# Designing an Antibody Fv Against TusA

One aspartate, set in a helix beside a leucine and an isoleucine, gives this site its character: a charged group next to an oily patch. The target is the sulfurtransferase TusA from Hyphomicrobiales, and the binder is an antibody Fv with a heavy chain (HC) and a light chain (LC). Every structure and outcome here is a computed prediction, untested by experiment.

Target sequence: MIFGVSSTSLDLRGLNCPLPVLRTRKMLRRLAHGCRLIVECTDPLAVIDIPHLLRETGDTLEHQEASNGLFIFHIKRGKG

Starting design: VH: QVQLVQSGAEVKKPGSSVKVSCKASGYTFGKYYLHWVRQAPGQGLEWMGVIIPIYGATDYNQRFKGRVTITADESTSTAYMELSSLRSEDTAVYYCARSESALSGFDYWGQGTLVTVSS VL: DIVMTQTPLSLSVTPGQPASISCRSSRSLLLDDDESSLHWYLQKPGQSPQLLIYKASNPHIGVPDRFSGSGSGTDFTLKISRVEAEDVGVYYCSQNLSTSATFGQGTKLEIK

Backbone model:
């Protein structure tokens, strides 16, 4: 059993550009490396902006889902 | 190599419409914002609107109030800007430009398309 | 509604001398992460604009080291440490706090 892996959830549904990317960046800065962040958005612009953010920050997009106007991003905080 | 190639110059009469194309190459067309910016002779840059090609989502400068329509065709990697009800003050060079995110600068620009509106 | 004001509107510089261009926004461009959504472009004669500096101080790829940007919030500066003949053109600052953008009115740089 592996301990020390943590996951945080961030609900950004109903928020529009640029708030989803700004709130995601802010949360990522608070998380320790190796922690996971799950982000929920309804703004379709997040599909471009969040992956771009993660390329800038050096964090990993592990999985991305889209269904019925809901967009979910599974992010792992990298070492930088 | 990222490249944006626009359609050729046009001469139009007042009251007509113009549709300018912007063909993209060298990147995944649907994963980037595509903007339209115009520049009247001797004047500065004026942002017109944006499209996200994969969704067809658009946003427009309210100054054009329904006269501008931006579309995209992913199969040809081509964006279009149509400006209707043309006036003489719409005489300008029209540029397409790419950005990587909503907060990014415009990193690649087309060569520009001169649209002249005269009677 | 954000107004971008550039000064000066025109500059004439002896080659090898520094140049400085100011850009002011009517509202803060500061993002939640202390970055500012302010970009600089150069439009050389007869050409399309090209990105020089993004997010106030970051040079775009291929931009010579003599170009630098500074400032935060409402007041921004583009500096050219040693002007060369190829730097002639019109410089624009711009903002985008979302998908929309506004540009300053431009600063024309000429060589004496």
């Amino acid at each position: 059993m592996i301990f020390g892996v943590s996951s945080t959830s961030l609900d950004l549904r109903g928020l529009n550009c640029p708030l989803p990317v700004l709130r995601t960046r802010k949360m990522l800065r608070r998380l320790a490396h190796g922690c996971r962040l799950i982000v929920e958005c309804t703004d379709p612009l997040a599909v471009i902006d969040i992956p771009h953010l993660l390329r800038e920050t050096g964090d990993t997009l592990e999985h991305q889902e889209a269904s019925n106007g809901l967009f979910i991003f599974h992010i792992k905080r990298g070492k930088g | 190599q990222v490249q944006l190639v626009q359609s050729g110059a046009e001469v139009k009469k007042p009251g007509s419409s113009v549709k300018v194309s912007c063909k993209a190459s060298g990147y995944t067309f649907g994963k980037y914002y595509l903007h339209w910016v115009r520049q009247a002779p001797g004047q500065g840059l004026e942002w017109m609107g944006v499209i996200i090609p994969i969704y067809g989502a658009t946003d427009y400068n309210q100054r054009f109030k329904g006269r501008v329509t931006i579309t995209a065709d992913e199969s040809t990697s081509t964006a279009y800007m149509e400006l209707s009800s043309l006036r003489s003050e719409d005489t300008a060079v029209y540029y397409c430009a790419r950005s990587e995110s909503a907060l990014s600068g415009f990193d690649y620009w087309g060569q520009g398309t001169l649209v002249t509106v005269s009677s | 509604d954000i107004v971008m004001t550039q000064t000066p509107l025109s500059l004439s510089v002896t080659p090898g001398q520094p140049a400085s261009i100011s850009c002011r926004s009517s509202r803060s461009l500061l993002l939640d992460d202390d970055e500012s959504s302010l970009h600089w472009y150069l439009q050389k004669p007869g050409q399309s604009p090209q990105l020089l500096i993004y997010k106030a101080s970051n040079p775009h790829i291929g931009v010579p080291d003599r170009f630098s940007g500074s400032g935060s919030g409402t007041d921004f500066t583009l500096k050219i440490s040693r002007v060369e003949a190829e730097d002639v053109g019109v410089y624009y600052c711009s903002q985008n706090l979302s998908t929309s953008a506004t540009f300053g009115q431009g600063t024309k740089l000429e060589i004496k």

Numbering is sequential along each chain, and residues without HC or LC belong to the target. Initially, the HC loops cover Leu45, Ile48, Asp49 and His52, while the LC loops meet Leu22, Arg25 and Glu56. Each round modifies the running best, and only improvements are carried forward.

## Round 1: HC Ala102Leu

HC Ala102, in CDR-H3, hydrogen-bonds to Asp49 through its backbone. What is the predicted effect of leucine here on binding?

Result: Negative, and strongly so. The variant cannot be placed reliably on the target. A backbone held this close probably leaves little room for a larger side chain.

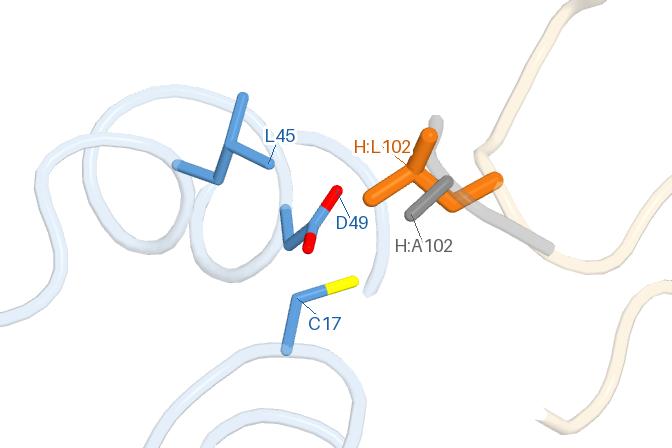
HC Ala102Leu near Cys17, Leu45 and Asp49, with the old side chain gray, the new one orange and target residues blue. Here and below, any dashes link polar atoms that lie close in one sampled model; the text counts only contacts that most of the models share.

## Round 2: HC Ile52Trp

HC Ile52, in CDR-H2, rests against Leu45 and Ile48. What is the expected outcome of substituting tryptophan?

Result: Probably much diminished binding. No dependable pose emerges. Tryptophan is hydrophobic too, but its rigid rings may be too bulky for this spot.

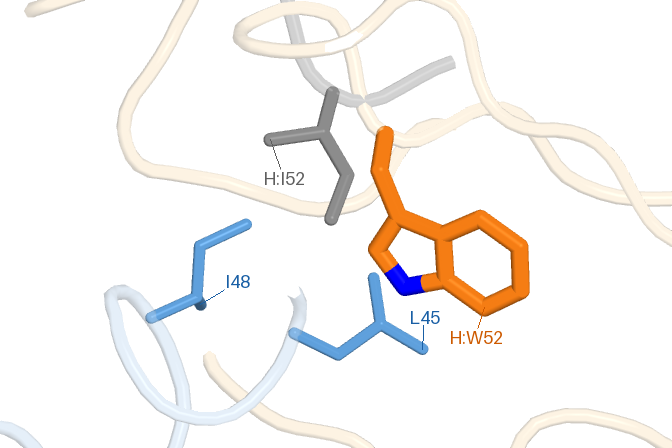
HC Ile52Trp with Leu45 and Ile48.

## Round 3: HC Tyr33Gln, HC Leu103Thr and LC Asp33Glu

HC Tyr33, in CDR-H1, lies across Leu45, Ile48 and Asp49, hydrogen-bonding to the last. HC Leu103, in CDR-H3, contacts Pro18, and LC Asp33, in CDR-L1, forms a salt bridge with Arg25. Is this variant predicted to bind less or more avidly than the running best?

Result: Far less avidly. Its placement is uncertain. Losing two hydrophobic surfaces is a plausible cause, though no single substitution can be blamed.

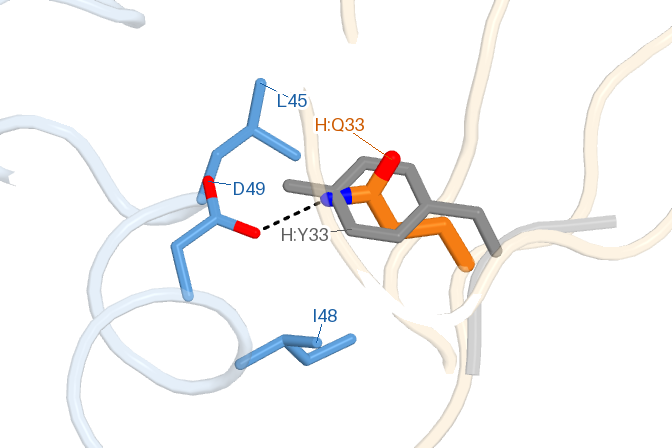
HC Tyr33Gln with Leu45, Ile48 and Asp49.

## Round 4: LC Asp34Gln

LC Asp34, in CDR-L1, only grazes Arg29. Is predicted binding lost with glutamine?

Result: No, it is roughly preserved, and the running best stands. Glutamine finds no steady partner, while LC Thr99 gains contact with Leu45. The original charge apparently contributes little.

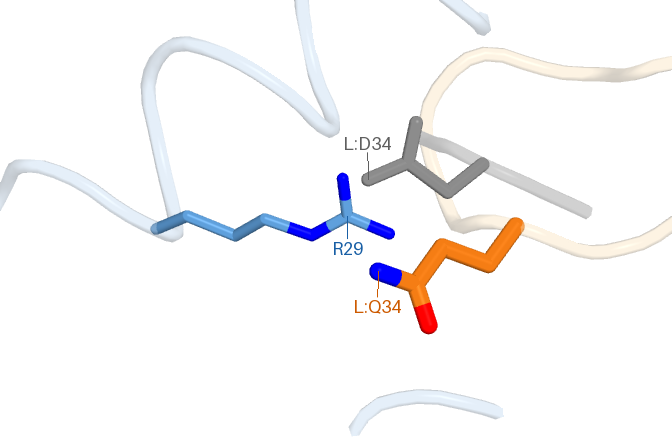
LC Asp34Gln with Arg29.

## Round 5: HC Ser101Lys

HC Ser101, in CDR-H3, sits against His52. What effect does lysine have on modelled binding?

Result: Sharply negative. No clear binding arrangement is found. Although acidic residues lie nearby, a long, charged chain may not fit where serine does.

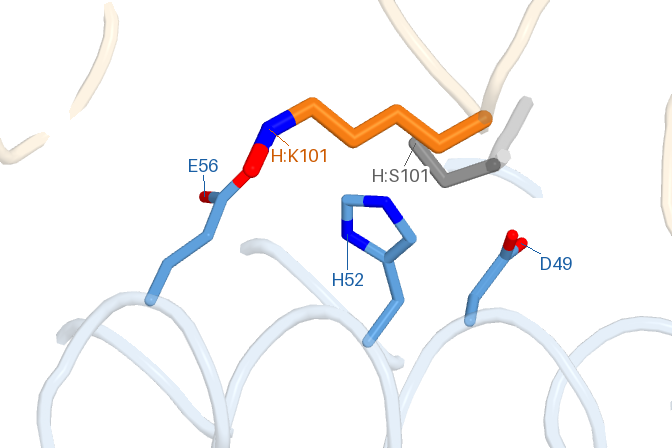
HC Ser101Lys with Asp49, His52 and Glu56.

## Round 6: HC Tyr33Arg, HC Leu103Ala and LC Leu97Tyr

HC Tyr33 covers Leu45, Ile48 and Asp49. HC Leu103 leans on Pro18, which LC Leu97, in CDR-L3, merely brushes. What outcome should we expect from replacing all three?

Result: Probably far weaker binding. The pose is unresolved. Arginine could in principle pair with Asp49, but may replace an aromatic ring poorly, and the three effects cannot be separated.

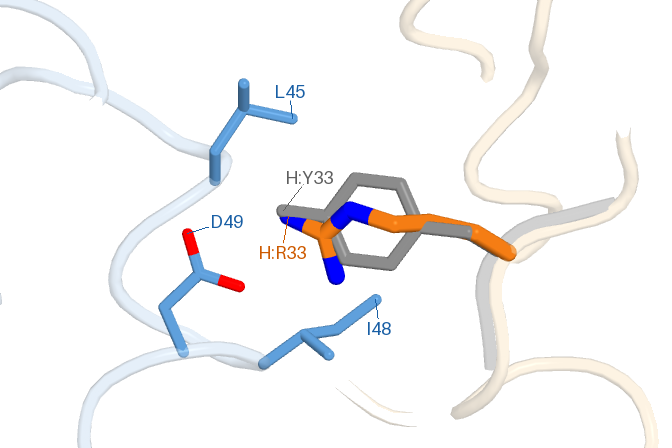
HC Tyr33Arg, laid onto the earlier design's pose, with Leu45, Ile48 and Asp49.

## Round 7: HC Ala102Ile

Return to HC Ala102 and its backbone bond to Asp49. Can you tell whether the isoleucine variant is predicted to bind less or more avidly?

Result: Much less avidly. Again there is no trustworthy pose. Leucine and isoleucine fare alike, which suggests a limit on size.

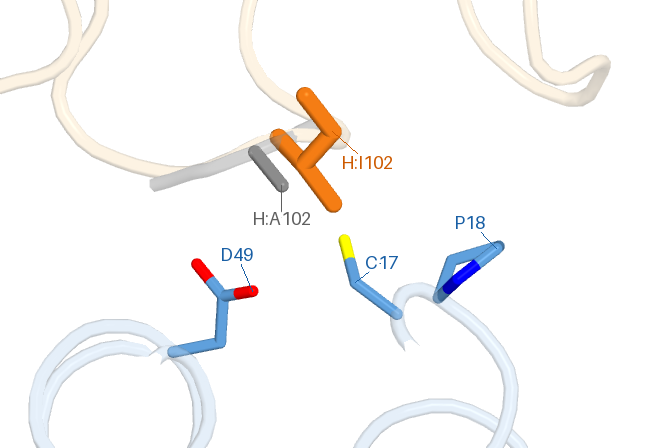
HC Ala102Ile with Cys17, Pro18 and Asp49.

## Round 8: LC Asp32Gly, LC Leu97Phe and LC Thr99Ser

LC Asp32, in CDR-L1, contacts Leu22. In CDR-L3, LC Leu97 skims Pro18, and LC Thr99 skims Cys17 and Leu45. Is binding lost in the prediction?

Result: Yes, predicted binding declines steeply. Glycine may loosen its loop, or phenylalanine may crowd its neighbours, but without a settled pose the cause stays open.

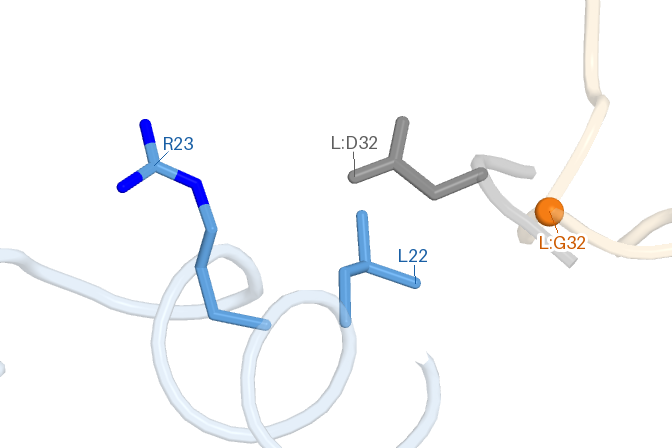
LC Asp32Gly with Leu22 and Arg23.

## Round 9: LC Asp33Asn

LC Asp33 lies against Arg25 and pairs with its charge. What is asparagine's predicted effect on binding?

Result: Negative. The complex becomes uncertain. Asparagine keeps nearly the same shape without the charge, so the salt bridge probably matters.

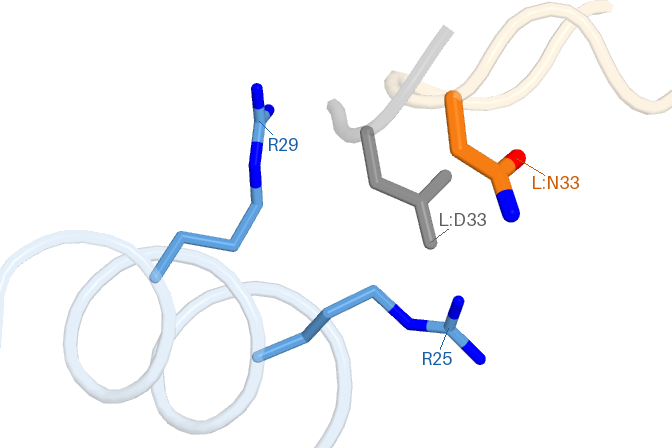
LC Asp33Asn with Arg25 and Arg29.

## Round 10: HC Leu103Trp

HC Leu103 meets Pro18 in a target loop. What is the expected outcome with tryptophan?

Result: Probably diminished binding. The new contacts cannot be read with confidence. Leucine likely suits the nonpolar proline ring, whereas an indole may demand too much space.

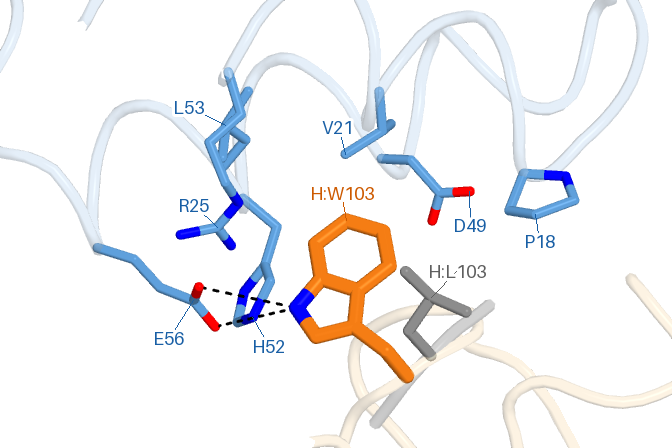
HC Leu103Trp with surrounding target residues, including Pro18, Val21, Asp49 and His52.

## Round 11: LC Ser37Arg

LC Ser37, in CDR-L1, has no lasting contact with the target. Would you predict that the arginine variant binds less or more avidly?

Result: More avidly, by prediction, and it becomes the running best. Arginine makes no steady contact either, but LC Asp33 now also reaches Leu22. The loop may be subtly repositioned, although the contacts offer no direct explanation.

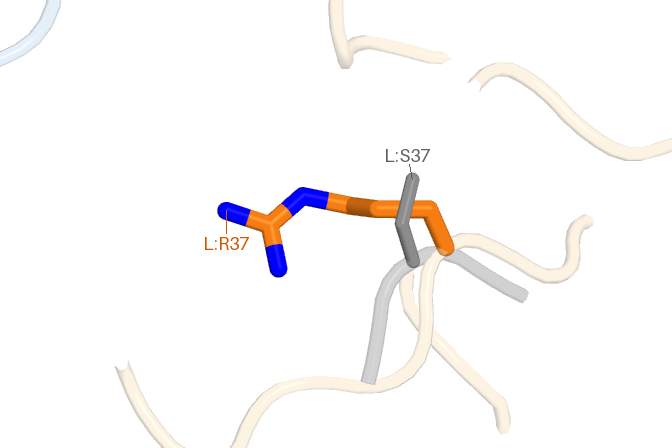
LC Ser37Arg, with no target residue close enough to be drawn.

## Round 12: HC Ser104Pro

HC Ser104, in CDR-H3, lightly touches His52. Is modelled binding lost with proline?

Result: Yes, it falls markedly. No convincing pose remains. Proline restricts the backbone and removes both an amide hydrogen and a hydroxyl, which may disturb the loop facing Asp49 and His52.

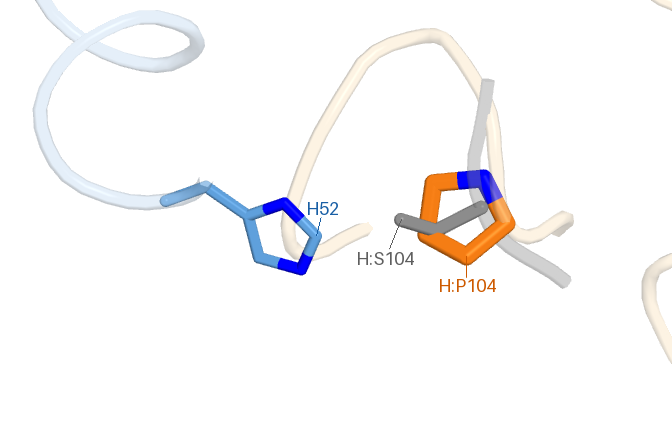
HC Ser104Pro with His52.

## Round 13: HC Ile52Val, HC Ala57Phe and LC Asp34Glu

HC Ile52 contacts Leu45 and Ile48, its CDR-H2 neighbour HC Ala57 has no steady target partner, and LC Asp34 just reaches Arg29. What is the combined effect on predicted binding?

Result: Positive, and all three substitutions join the running best. HC Val52 keeps both contacts, HC Phe57 settles on Leu45, and LC Glu34 forms a salt bridge with Arg29. Elsewhere, HC Tyr55 gains Pro44 and HC Glu100 hydrogen-bonds to His52. Broader hydrophobic cover and a longer acidic reach could each help, but neither is tested alone.

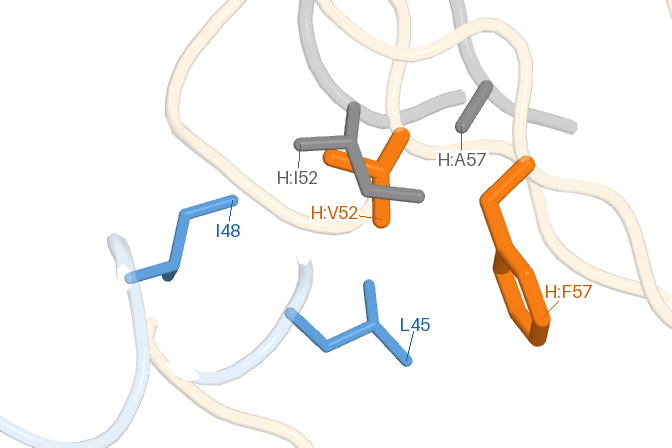
HC Ile52Val and HC Ala57Phe with Leu45 and Ile48.

## Round 14: LC Thr99Leu

LC Thr99 lies at the rim, where earlier poses show it brushing Cys17 and Leu45. What outcome is expected with leucine?

Result: Probably unchanged binding, so threonine stays. Leucine makes fuller contact with Cys17, which seems to bring no net benefit.

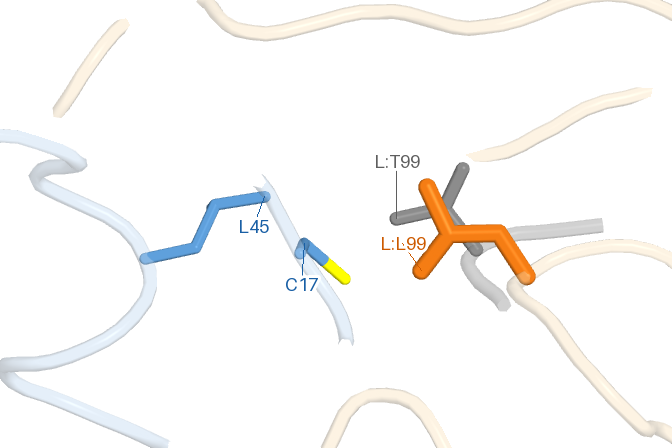
LC Thr99Leu with Cys17 and Leu45.

## Round 15: HC Tyr55Leu

HC Tyr55, in CDR-H2, rests on Pro44 and Val47. Is the leucine variant predicted to bind less or more avidly than the running best?

Result: More avidly in the model, and the substitution is kept. Leucine retains Pro44 and trades Val47 for Leu45, which HC Val52 no longer contacts. The smaller side chain may fit this hydrophobic patch more snugly.

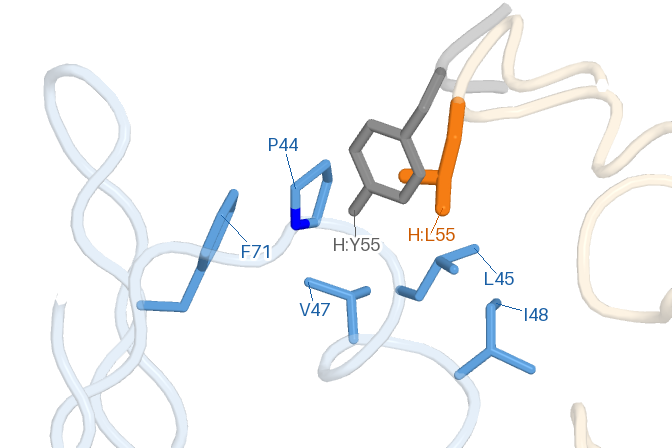
HC Tyr55Leu with Pro44, Leu45, Val47, Ile48 and Phe71.

## Round 16: HC Tyr33Leu, HC Ser101Gly and LC Glu34Ser

HC Tyr33 still spans Leu45, Ile48 and Asp49, and HC Ser101 meets Asp49 and His52. LC Glu34 now only grazes Arg29. Is predicted binding lost when these three change?

Result: Yes, it declines greatly. HC Leu33 loses the hydrogen bond and scarcely reaches Ile48, HC Gly101 keeps only faint contacts, and LC Ser34 remains marginal at Arg29. HC Leu55 gains Val47. The looser hold around Asp49 is a likely cause, though individual contributions are unknown.

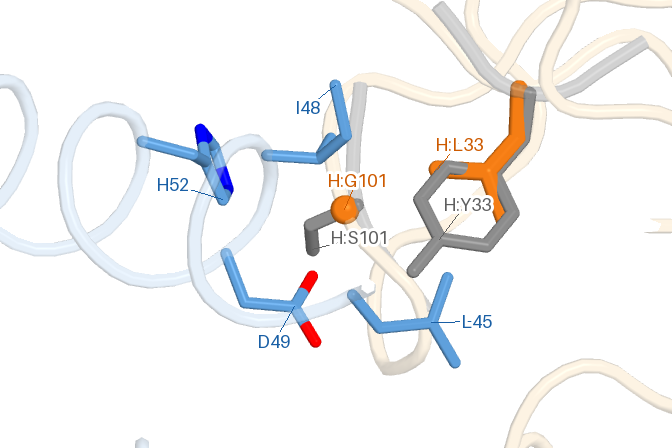
HC Tyr33Leu and HC Ser101Gly with Leu45, Ile48, Asp49 and His52.

## The overall best design

The best design comes from round 15 and carries HC Ile52Val, HC Tyr55Leu, HC Ala57Phe, LC Asp34Glu and LC Ser37Arg. Its interface is modelled with confidence, and its predicted binding is far better than the starting design's.

Final design: VH: QVQLVQSGAEVKKPGSSVKVSCKASGYTFGKYYLHWVRQAPGQGLEWMGVIVPILGFTDYNQRFKGRVTITADESTSTAYMELSSLRSEDTAVYYCARSESALSGFDYWGQGTLVTVSS VL: DIVMTQTPLSLSVTPGQPASISCRSSRSLLLDDEESRLHWYLQKPGQSPQLLIYKASNPHIGVPDRFSGSGSGTDFTLKISRVEAEDVGVYYCSQNLSTSATFGQGTKLEIK

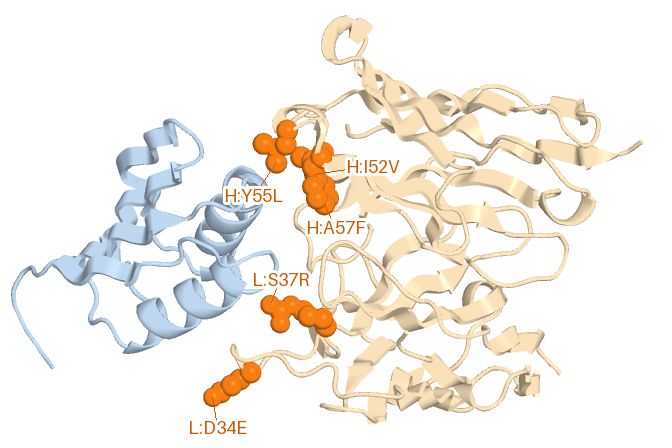
The whole final complex, with the target pale blue, the binder pale orange and side chains that differ from the start as orange spheres.

## What this target wants

At the centre, the predictions favor keeping HC Tyr33, whose ring and hydroxyl suit Leu45, Ile48 and Asp49, although it is only ever replaced alongside other residues. Around it they favor fitted hydrophobic side chains: HC Val52 on Ile48, HC Leu55 on Pro44 and Leu45, and HC Phe57 on Leu45.

In CDR-H3, they favor small residues at HC Ser101 and HC Ala102 beside Asp49, a medium hydrophobe at HC Leu103 on Pro18, and hydrogen bonds from HC Glu100 and HC Ser104 to His52.

On the light chain, they favor acidic LC Asp33 and LC Glu35 facing Arg25 and Arg29, LC Leu31 on Leu22, and LC Lys55 paired with Glu56. LC Arg37 is also preferred, for unclear reasons, despite lying near the like charge of Arg25.

The predictions argue against enlarging HC positions 101 or 102, placing tryptophan at HC 52 or 103, introducing proline at HC 104, and neutralizing LC Asp33.